# Mutating a minibinder against a bacterial DUF2147 protein

The target is a bacterial DUF2147 domain-containing protein.

Target sequence: MTINTFKCLLSFALLGAASCFAQMTPVGTWHTIDDNTGEAKAEIQIVDKGGVLSGRVVKSLRNDPNARKTCDDCKDDRKGQDIIGMEIIRGVKPEPLTEHLWAGGGKILDPENGKDYTVKMVPKEGGKKLQVRGYMGPFYRTQTWLRQP

Starting binder sequence: DNESNGFSSLEDIIQAKMIKLLKEGKENGLIDSKKKRKKLRKMFREQFGVKMTDKELLKTFKFKIVEPDKFLQ

Co-folded model of the target and the binder:
């Protein structure tokens, strides 16, 4: 067990009760924030499965009656499956040479268009925020997700 | 405490220059045909060491890198 976990319980009590559970890790529950509009769109849960991170859609935070409910354009095992409960983050691992960077060739799926993107993640602000950067070739876009209790 | 190293500011600088080349290429008609897109892809290779297929170049505009919309659900 790392000193950060033990110190988190002690140190975060001094800095603020809300941050007591926050860690510099993508593991946890997050609200995704649209990088154009600032609107929360989904709740995502990221878990650690033997050193490899997996992320699932817990619920939609949008009120859009035209939103897709299934991934019709997915090309793999997720084709036609419900978006709620779907694993959209796969294969994310800590980078051994870069502090606070999770990548390892991991992917994030956009269930609206069925496309996977290489993803990198960097927790920020004591783990209260997560920078999620999706790549298309050399180009990328970055979202900032907000940790939920 | 949250601004530790993760993403490099150099990556942002390089992407800004690549986005500028995309915008100039589009404005100058370099995306209008496969032959012209070959010229634009050559410029990416020469200036940034980036190799793209024709399909990948066209996808940069569908990714809306210059006019971003939704990247995730």
């Amino acid at each position: 067990m790392t000193i950060n976990t033990f110190k988190c319980l002690l140190s975060f009590a001094l800095l603020g009760a809300a941050s007591c559970f926050a860690q510099m890790t993508p593991v946890g529950t997050w609200h995704t924030i649209d990088d154009n509009t600032g609107e929360a769109k989904a709740e995502i849960q990221i878990v650690d499965k033997g050193g490899v991170l997996s992320g699932r859609v817990v619920k939609s935070l949008r009120n859009d009656p035209n939103a897709r409910k299934t991934c019709d354009d997915c090309k793999d095992d997720r084709k036609g499956q419900d978006i709620i409960g779907m694993e959209i983050i796969r294969g994310v691992k800590p980078e051994p040479l870069t502090e606070h960077l999770w990548a390892g060739g991991g992917k994030i799926l956009d269930p609206e268009n069925g496309k996977d993107y290489t993803v990198k993640m960097v927790p920020k602000e004591g783990g209260k925020k997560l920078q999620v950067r999706g790549y298309m070739g050399p180009f990328y876009r970055t979202q900032t997700w907000l940790r939920q209790p | 405490d949250n601004e530790s190293n993760g993403f490099s500011s150099l990556e942002d600088i390089i992407q800004a220059k690549m986005i500028k080349l995309l915008k100039e290429g589009k404005e100058n008609g370099l995306i209008d045909s496969k032959k012209k897109r070959k010229k634009l892809r050559k410029m990416f290779r020469e200036q940034f060491g980036v190799k793209m297929t024709d399909k990948e170049l066209l996808k940069t505009f569908k990714f809306k890198i210059v006019e971003p919309d939704k990247f995730l659900q």

Every structure and binding outcome here is a computational prediction, and none comes from an assay.

## 1. D12P

With D12P, the binder is predicted to hold the target far less tightly than the starting design does. Asp12, in the binder's first helix, forms a salt bridge with target Arg133 and hydrogen bonds with target Tyr140. The candidate cannot be placed reliably on the target, so its contacts are unknown. Proline removes the negative charge and can distort a helix, and either could explain the loss. The starting design remains the current lead.

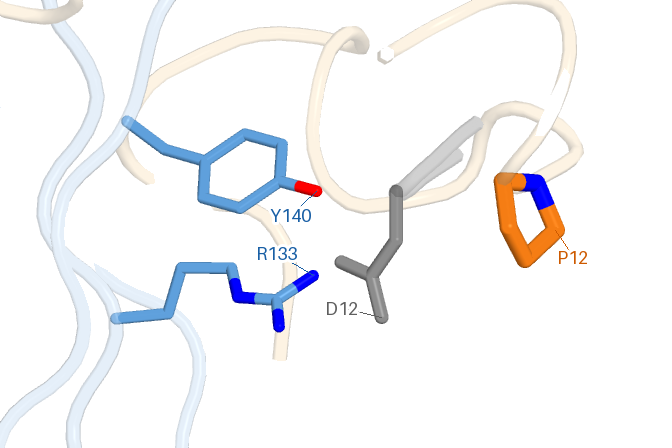
D12P overlaid on the earlier pose, with the old side chain in gray, the new one in orange, and target Arg133 and Tyr140 in blue. Here and below, any dashes link polar atoms that lie close in one sampled model; the description keeps to bonds found in a majority of the models.

## 2. L72S

The L72S candidate's predicted affinity stays about level with the current lead. Leu72, in the binder's C-terminal tail, rests against target Ile108 and Gln143, whereas the small, polar serine finds no lasting partner. That packing apparently contributes little in this pose. Leu72 stays.

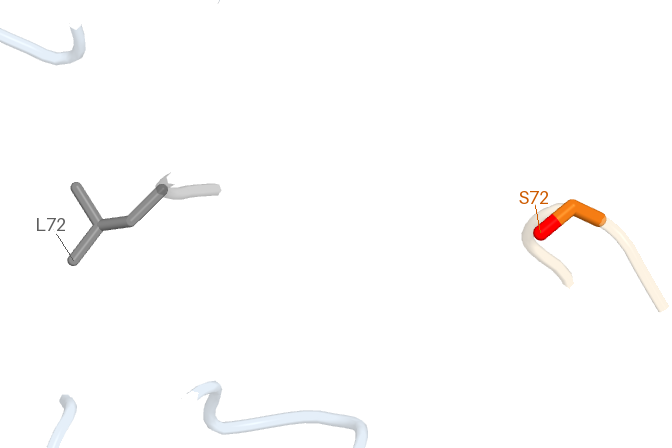
L72S, with the old binder overlaid on the new pose and no target residue near enough to draw.

## 3. K64L

K64L against the current lead: stronger predicted binding. Lys64, in the binder's third helix, has no stable contact, but leucine packs against target Phe139. A nonpolar side chain suits an aromatic ring, which plausibly explains the gain.

The pose also shifts. Binder Pro68, Asp69 and Lys70 gain hydrogen bonds to target Arg141, Asn36 and Asn113, respectively, while binder Phe63 leaves target Tyr140 and Arg141. K64L is carried forward.

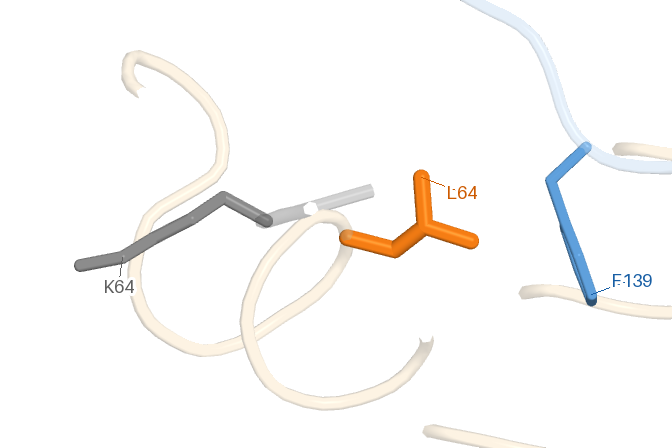
K64L beside target Phe139.

## 4. F71L

F71L is worth a look, because it greatly impairs predicted binding. In the shifted pose, the binder's tail residue Phe71 touches a broad target patch including Tyr117, Met136, Tyr140 and Arg141. Leucine keeps no steady hold there, and neighboring tail residues lose hydrogen bonds to target Asn36, Asn113 and Tyr117. Since leucine is also hydrophobic, the ring's size and flat shape may be what anchors the tail. Phe71 stays.

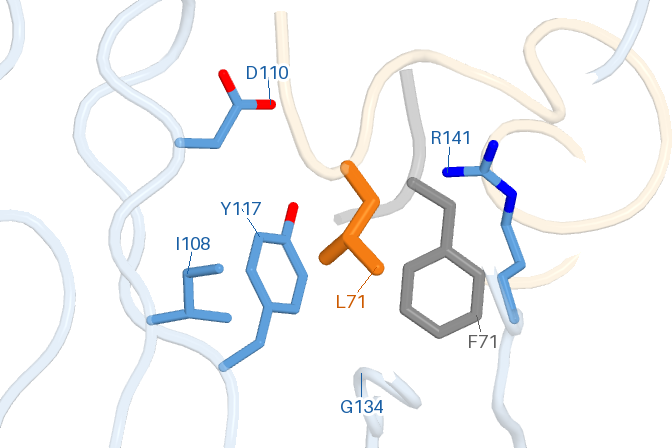
F71L with target Ile108, Asp110, Tyr117, Gly134 and Arg141, the old binder overlaid on the new pose.

## 5. S4N

Modelling S4N suggests essentially unchanged binding. Neither serine nor asparagine engages the target steadily from this position in the binder's N-terminal loop, so there is little to gain or lose. The mutation is not adopted here.

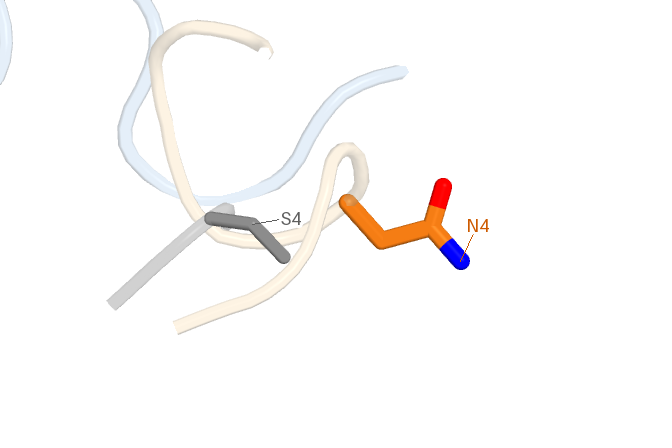
S4N, with the old binder overlaid on the new pose and no target residue within drawing range.

## 6. E11F

The E11F change seems to hurt predicted binding. Glu11, in the binder's first helix, forms a salt bridge with target Arg133, hydrogen-bonds to target Tyr135 and lies against target Tyr140. Phenylalanine retains only a backbone hydrogen bond to Tyr140. Elsewhere, binder Phe63 gains packing while binder Phe71 loses some. The likeliest cost is taking a negative partner away from the positive arginine. Glu11 stays.

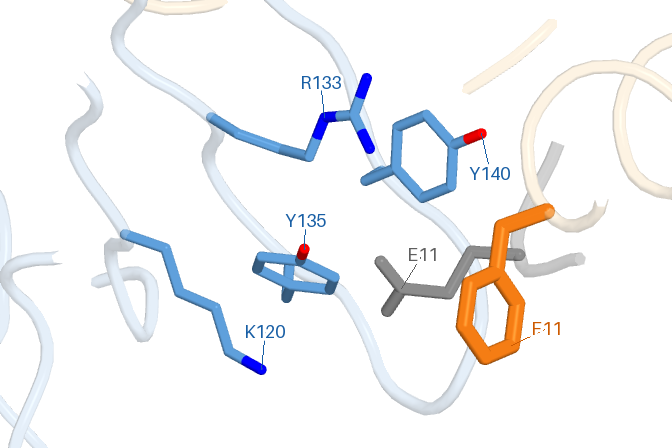
E11F among target Lys120, Arg133, Tyr135 and Tyr140.

## 7. F7L/D12S/F63M

With F7L/D12S/F63M, the binder is expected to bind far less tightly. In its N-terminal loop, Leu7 keeps the phenylalanine's contacts with target Lys120, Val122, Gln131 and Arg133. In its third helix, Met63 still meets target Lys115 and Met136 and adds Tyr117.

Binder Ser12, however, loses the salt bridge to target Arg133 and only grazes Tyr140. That makes D12S the main suspect, although the combination cannot isolate it. None of the mutations is kept.

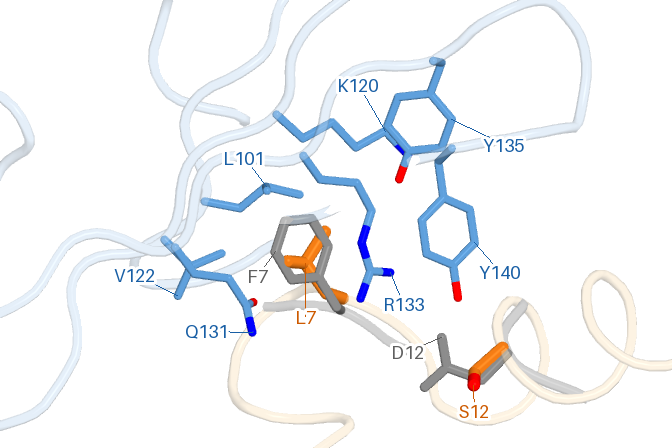
F7L and D12S with target residues including Lys120, Val122, Arg133 and Tyr140.

## 8. F7Y/L22P/F44R

The F7Y/L22P/F44R candidate's computed affinity sinks far below the current lead, and no dependable pose emerges. Each mutation carries a chemical risk. Tyr7 brings a hydroxyl to the binder's contact around target Val122. Pro22 could disrupt the binder's first helix, even though Leu22 has no steady target contact here. Arg44 puts a charge where the binder's second helix meets target Phe139. Their effects cannot be separated, and all are discarded.

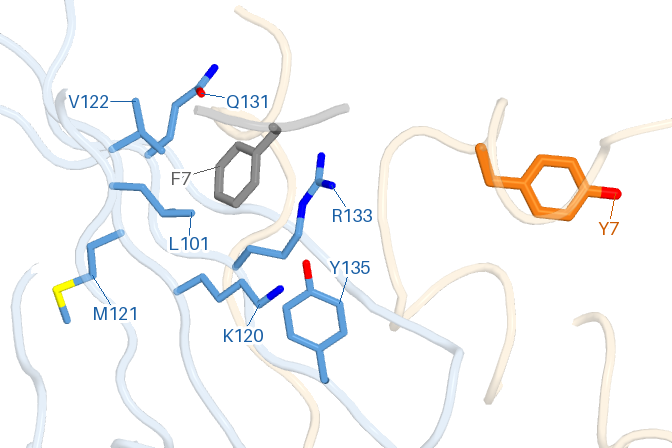
F7Y overlaid on the earlier pose, with target residues including Lys120, Val122, Gln131 and Arg133.

## 9. G6S

G6S against the current lead: roughly equivalent predicted binding. Gly6, in the binder's N-terminal loop, only brushes target Thr98, Glu99, Leu101 and Val122, and serine brushes just Val122. Such glancing contacts probably carry little weight. Gly6 stays.

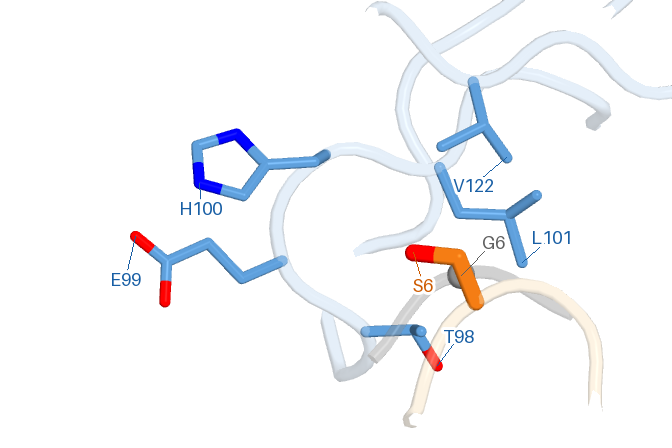
G6S near target Thr98, Glu99, His100, Leu101 and Val122.

## 10. D12K/Q15Y/P68Y

D12K/Q15Y/P68Y is worth a look, because it severely impairs predicted binding. With no trustworthy pose, only the old contacts offer clues. Binder Lys12 would face target Arg133 with a like charge. Binder Tyr15 replaces a first-helix glutamine that hydrogen-bonds to the backbone of target Tyr140. Replacing binder Pro68 may loosen the tail near target Arg141. Charge reversal is a plausible cause, consistent with the other losses of Asp12, but it is not tested alone. The current lead is unchanged.

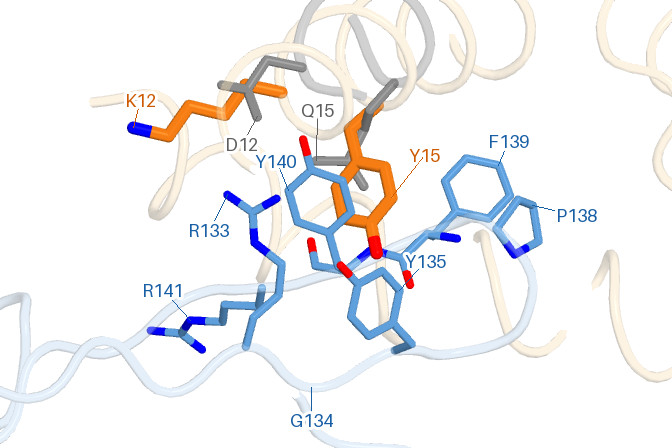
Q15Y and D12K overlaid on the earlier pose, with target residues including Arg133, Phe139 and Tyr140.

## 11. E11D

Modelling E11D suggests about the same binding. Although shorter, binder Asp11 preserves the salt bridge to target Arg133 and the contacts with target Tyr140. The hydrogen bond to target Tyr135 disappears, as do some contacts of binder Phe71. E11F shares those losses, so the comparison points to negative charge as the important feature at this position. Glu11 stays.

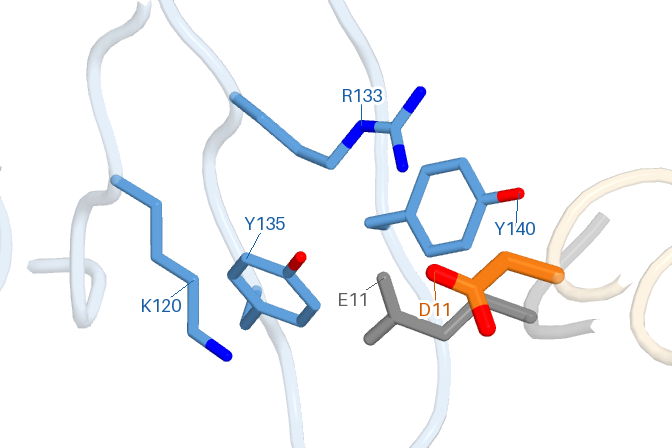
E11D among target Lys120, Arg133, Tyr135 and Tyr140.

## 12. T60A

The T60A change seems to help predicted binding. Both threonine and alanine touch target Phe139 from the binder's third helix. Around them, binder Met52 and Phe63 now reach that ring too, and Phe63 adds target Tyr117, while binder Phe71 gives up some contacts. Alanine favors helices more than threonine does and may let its neighbors settle around Phe139. T60A joins K64L in the current lead.

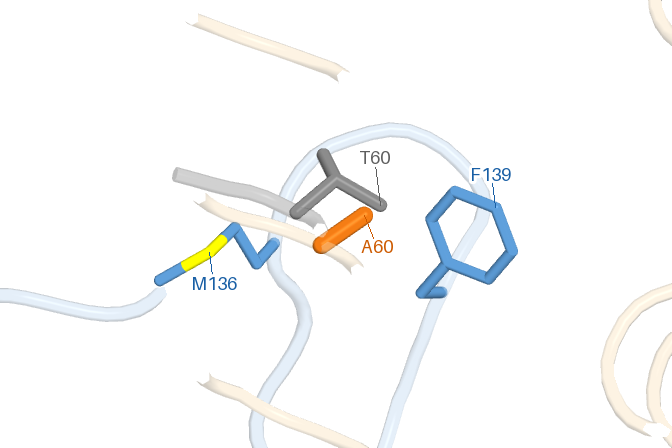
T60A beside target Met136 and Phe139.

## 13. E3S/S4N/A60Y

With E3S/S4N/A60Y, the binder is predicted to bind more tightly. Binder positions 3 and 4 make no lasting contact before or after. Binder Tyr60, by contrast, extends across target Met136, Gly137, Pro138 and Phe139, where alanine reaches only Phe139. Binder Gln73 also gains a backbone hydrogen bond to target Lys41, while binder Met52 leaves Phe139.

The ring's wider coverage is a plausible explanation, though this candidate does not isolate it. It also suggests that alanine's advantage over threonine is not simply small size. All three mutations are carried forward.

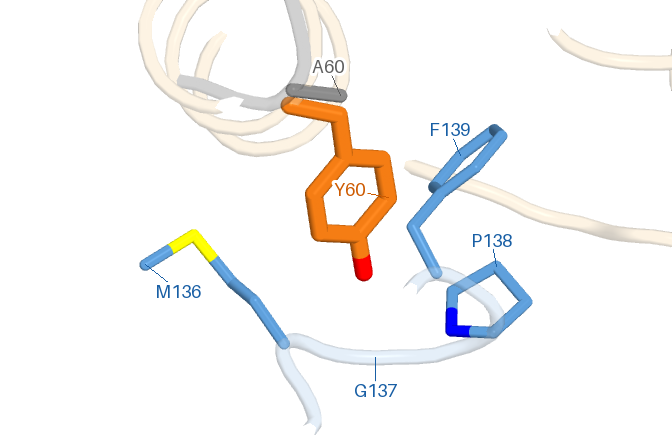
A60Y with target Met136, Gly137, Pro138 and Phe139.

## 14. N2L/K59M/L72Y

The N2L/K59M/L72Y candidate's predicted affinity falls far below the current lead. Binder position 2 has no steady contact either way, and Met59 in the third helix touches target Met136 as lysine does.

The visible change is in the binder's tail. Leu72 packs against target Tyr117 and makes a backbone hydrogen bond to target Gln143, but Tyr72 moves to target Asp110 and Pro111. Binder Lys70 and Gln73 lose backbone hydrogen bonds as well. The bulkier residue may displace the tail, although the other mutations could contribute. None is kept.

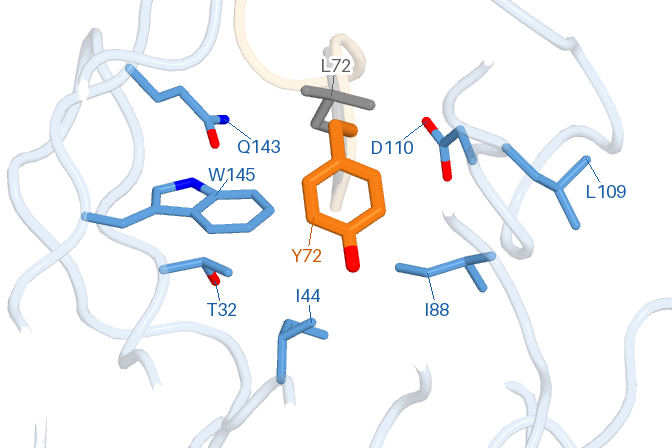
L72Y with target residues including Leu109, Asp110, Gln143 and Trp145.

## 15. F71W/L72H/Q73R

F71W/L72H/Q73R against the current lead: weaker predicted binding. In the binder's tail, Trp71 keeps target Tyr117 and Arg141 and adds Met136, Phe139 and Tyr140. However, binder His72 trades target Tyr117 and Gln143 for Asp35 and Asn36, and binder Arg73 loses glutamine's hydrogen bonds to target Lys41 and Asp110. Broader packing at one position apparently fails to offset the changes beside it. The current lead stands.

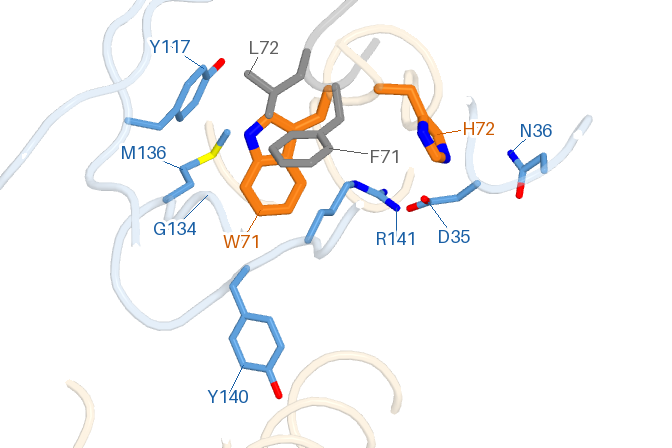
F71W and L72H with target residues including Asp35, Asn36, Tyr117 and Arg141.

## 16. F63Q

F63Q is worth a look, because it impairs predicted binding. Both side chains reach target Met136 from the binder's third helix, but a polar amide is probably a poorer partner for methionine than an aromatic ring is. Binder Lys59, Lys70 and Leu72 also lose contacts, and a new salt bridge from binder Asp69 to target Lys115 does not appear to compensate. Phe63 stays.

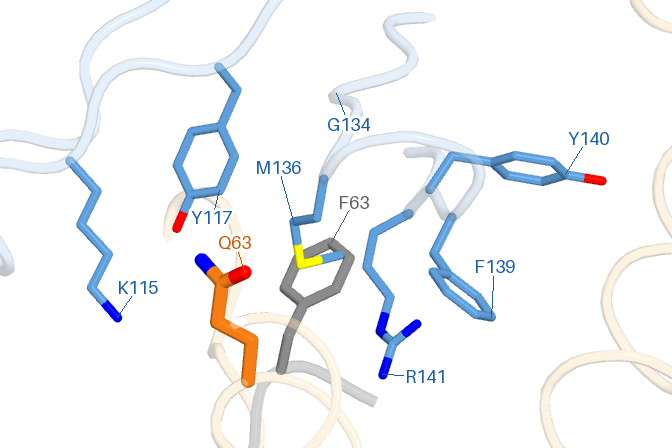
F63Q with target residues including Lys115, Tyr117, Met136 and Phe139.

## 17. S3E

Modelling S3E suggests essentially unchanged binding. The mutation restores the original glutamate in the binder's N-terminal loop, where neither residue holds the target. Together with the neutral S4N candidate, this points to A60Y as the likely source of the gain in candidate 13. Ser3 stays.

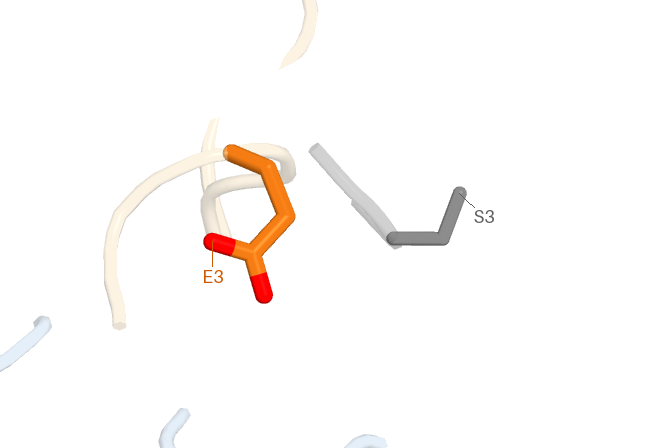
S3E, with the old binder overlaid on the new pose and no target residue close enough to show.

## The resulting design

The best design overall is candidate 13, which carries E3S/S4N/T60Y/K64L relative to the start. Its predicted binding is far better than the starting design's, and its interface is modelled with confidence.

Final binder sequence: DNSNNGFSSLEDIIQAKMIKLLKEGKENGLIDSKKKRKKLRKMFREQFGVKMTDKELLKYFKFLIVEPDKFLQ

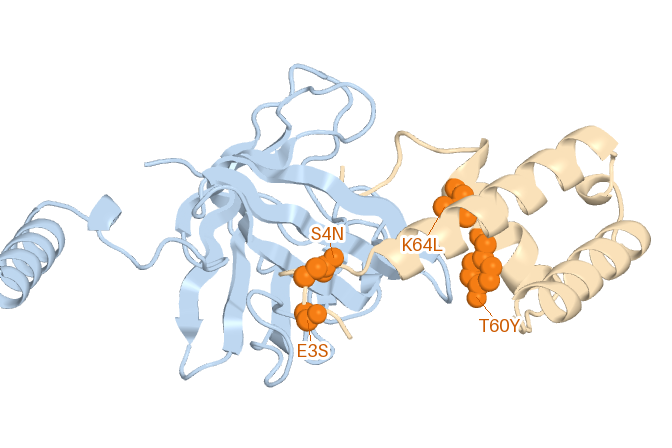
The whole final complex, with the target in pale blue, the binder in pale orange and side chains that differ from the start as orange spheres.

## What this target wants from a binder

The predictions favor acidic residues at binder positions 11 and 12, facing target Arg133 and Tyr140. Either glutamate or aspartate serves at 11, and every candidate lacking Asp12 fares far worse. Binder Phe7 and Gln15 also contact this region, though neither is tested alone.

They also favor nonpolar and aromatic packing along the target's Met136 to Phe139 stretch. Binder Tyr60, Phe63 and Leu64 supply it, surrounded by Met18, Leu22, Phe44 and Val50. In the binder's tail, they favor an aromatic ring at 71 against target Tyr117 and Arg141, with Leu72 and Gln73 keeping their backbone hydrogen bonds.

The predictions argue against removing the binder's acidic pair, putting proline in its first helix, making position 63 polar or shrinking Phe71 to leucine. Large rings at binder position 72 are suspect too, although they appear only in combinations. The polar substitutions tried at binder positions 3, 4 and 6 make little predicted difference.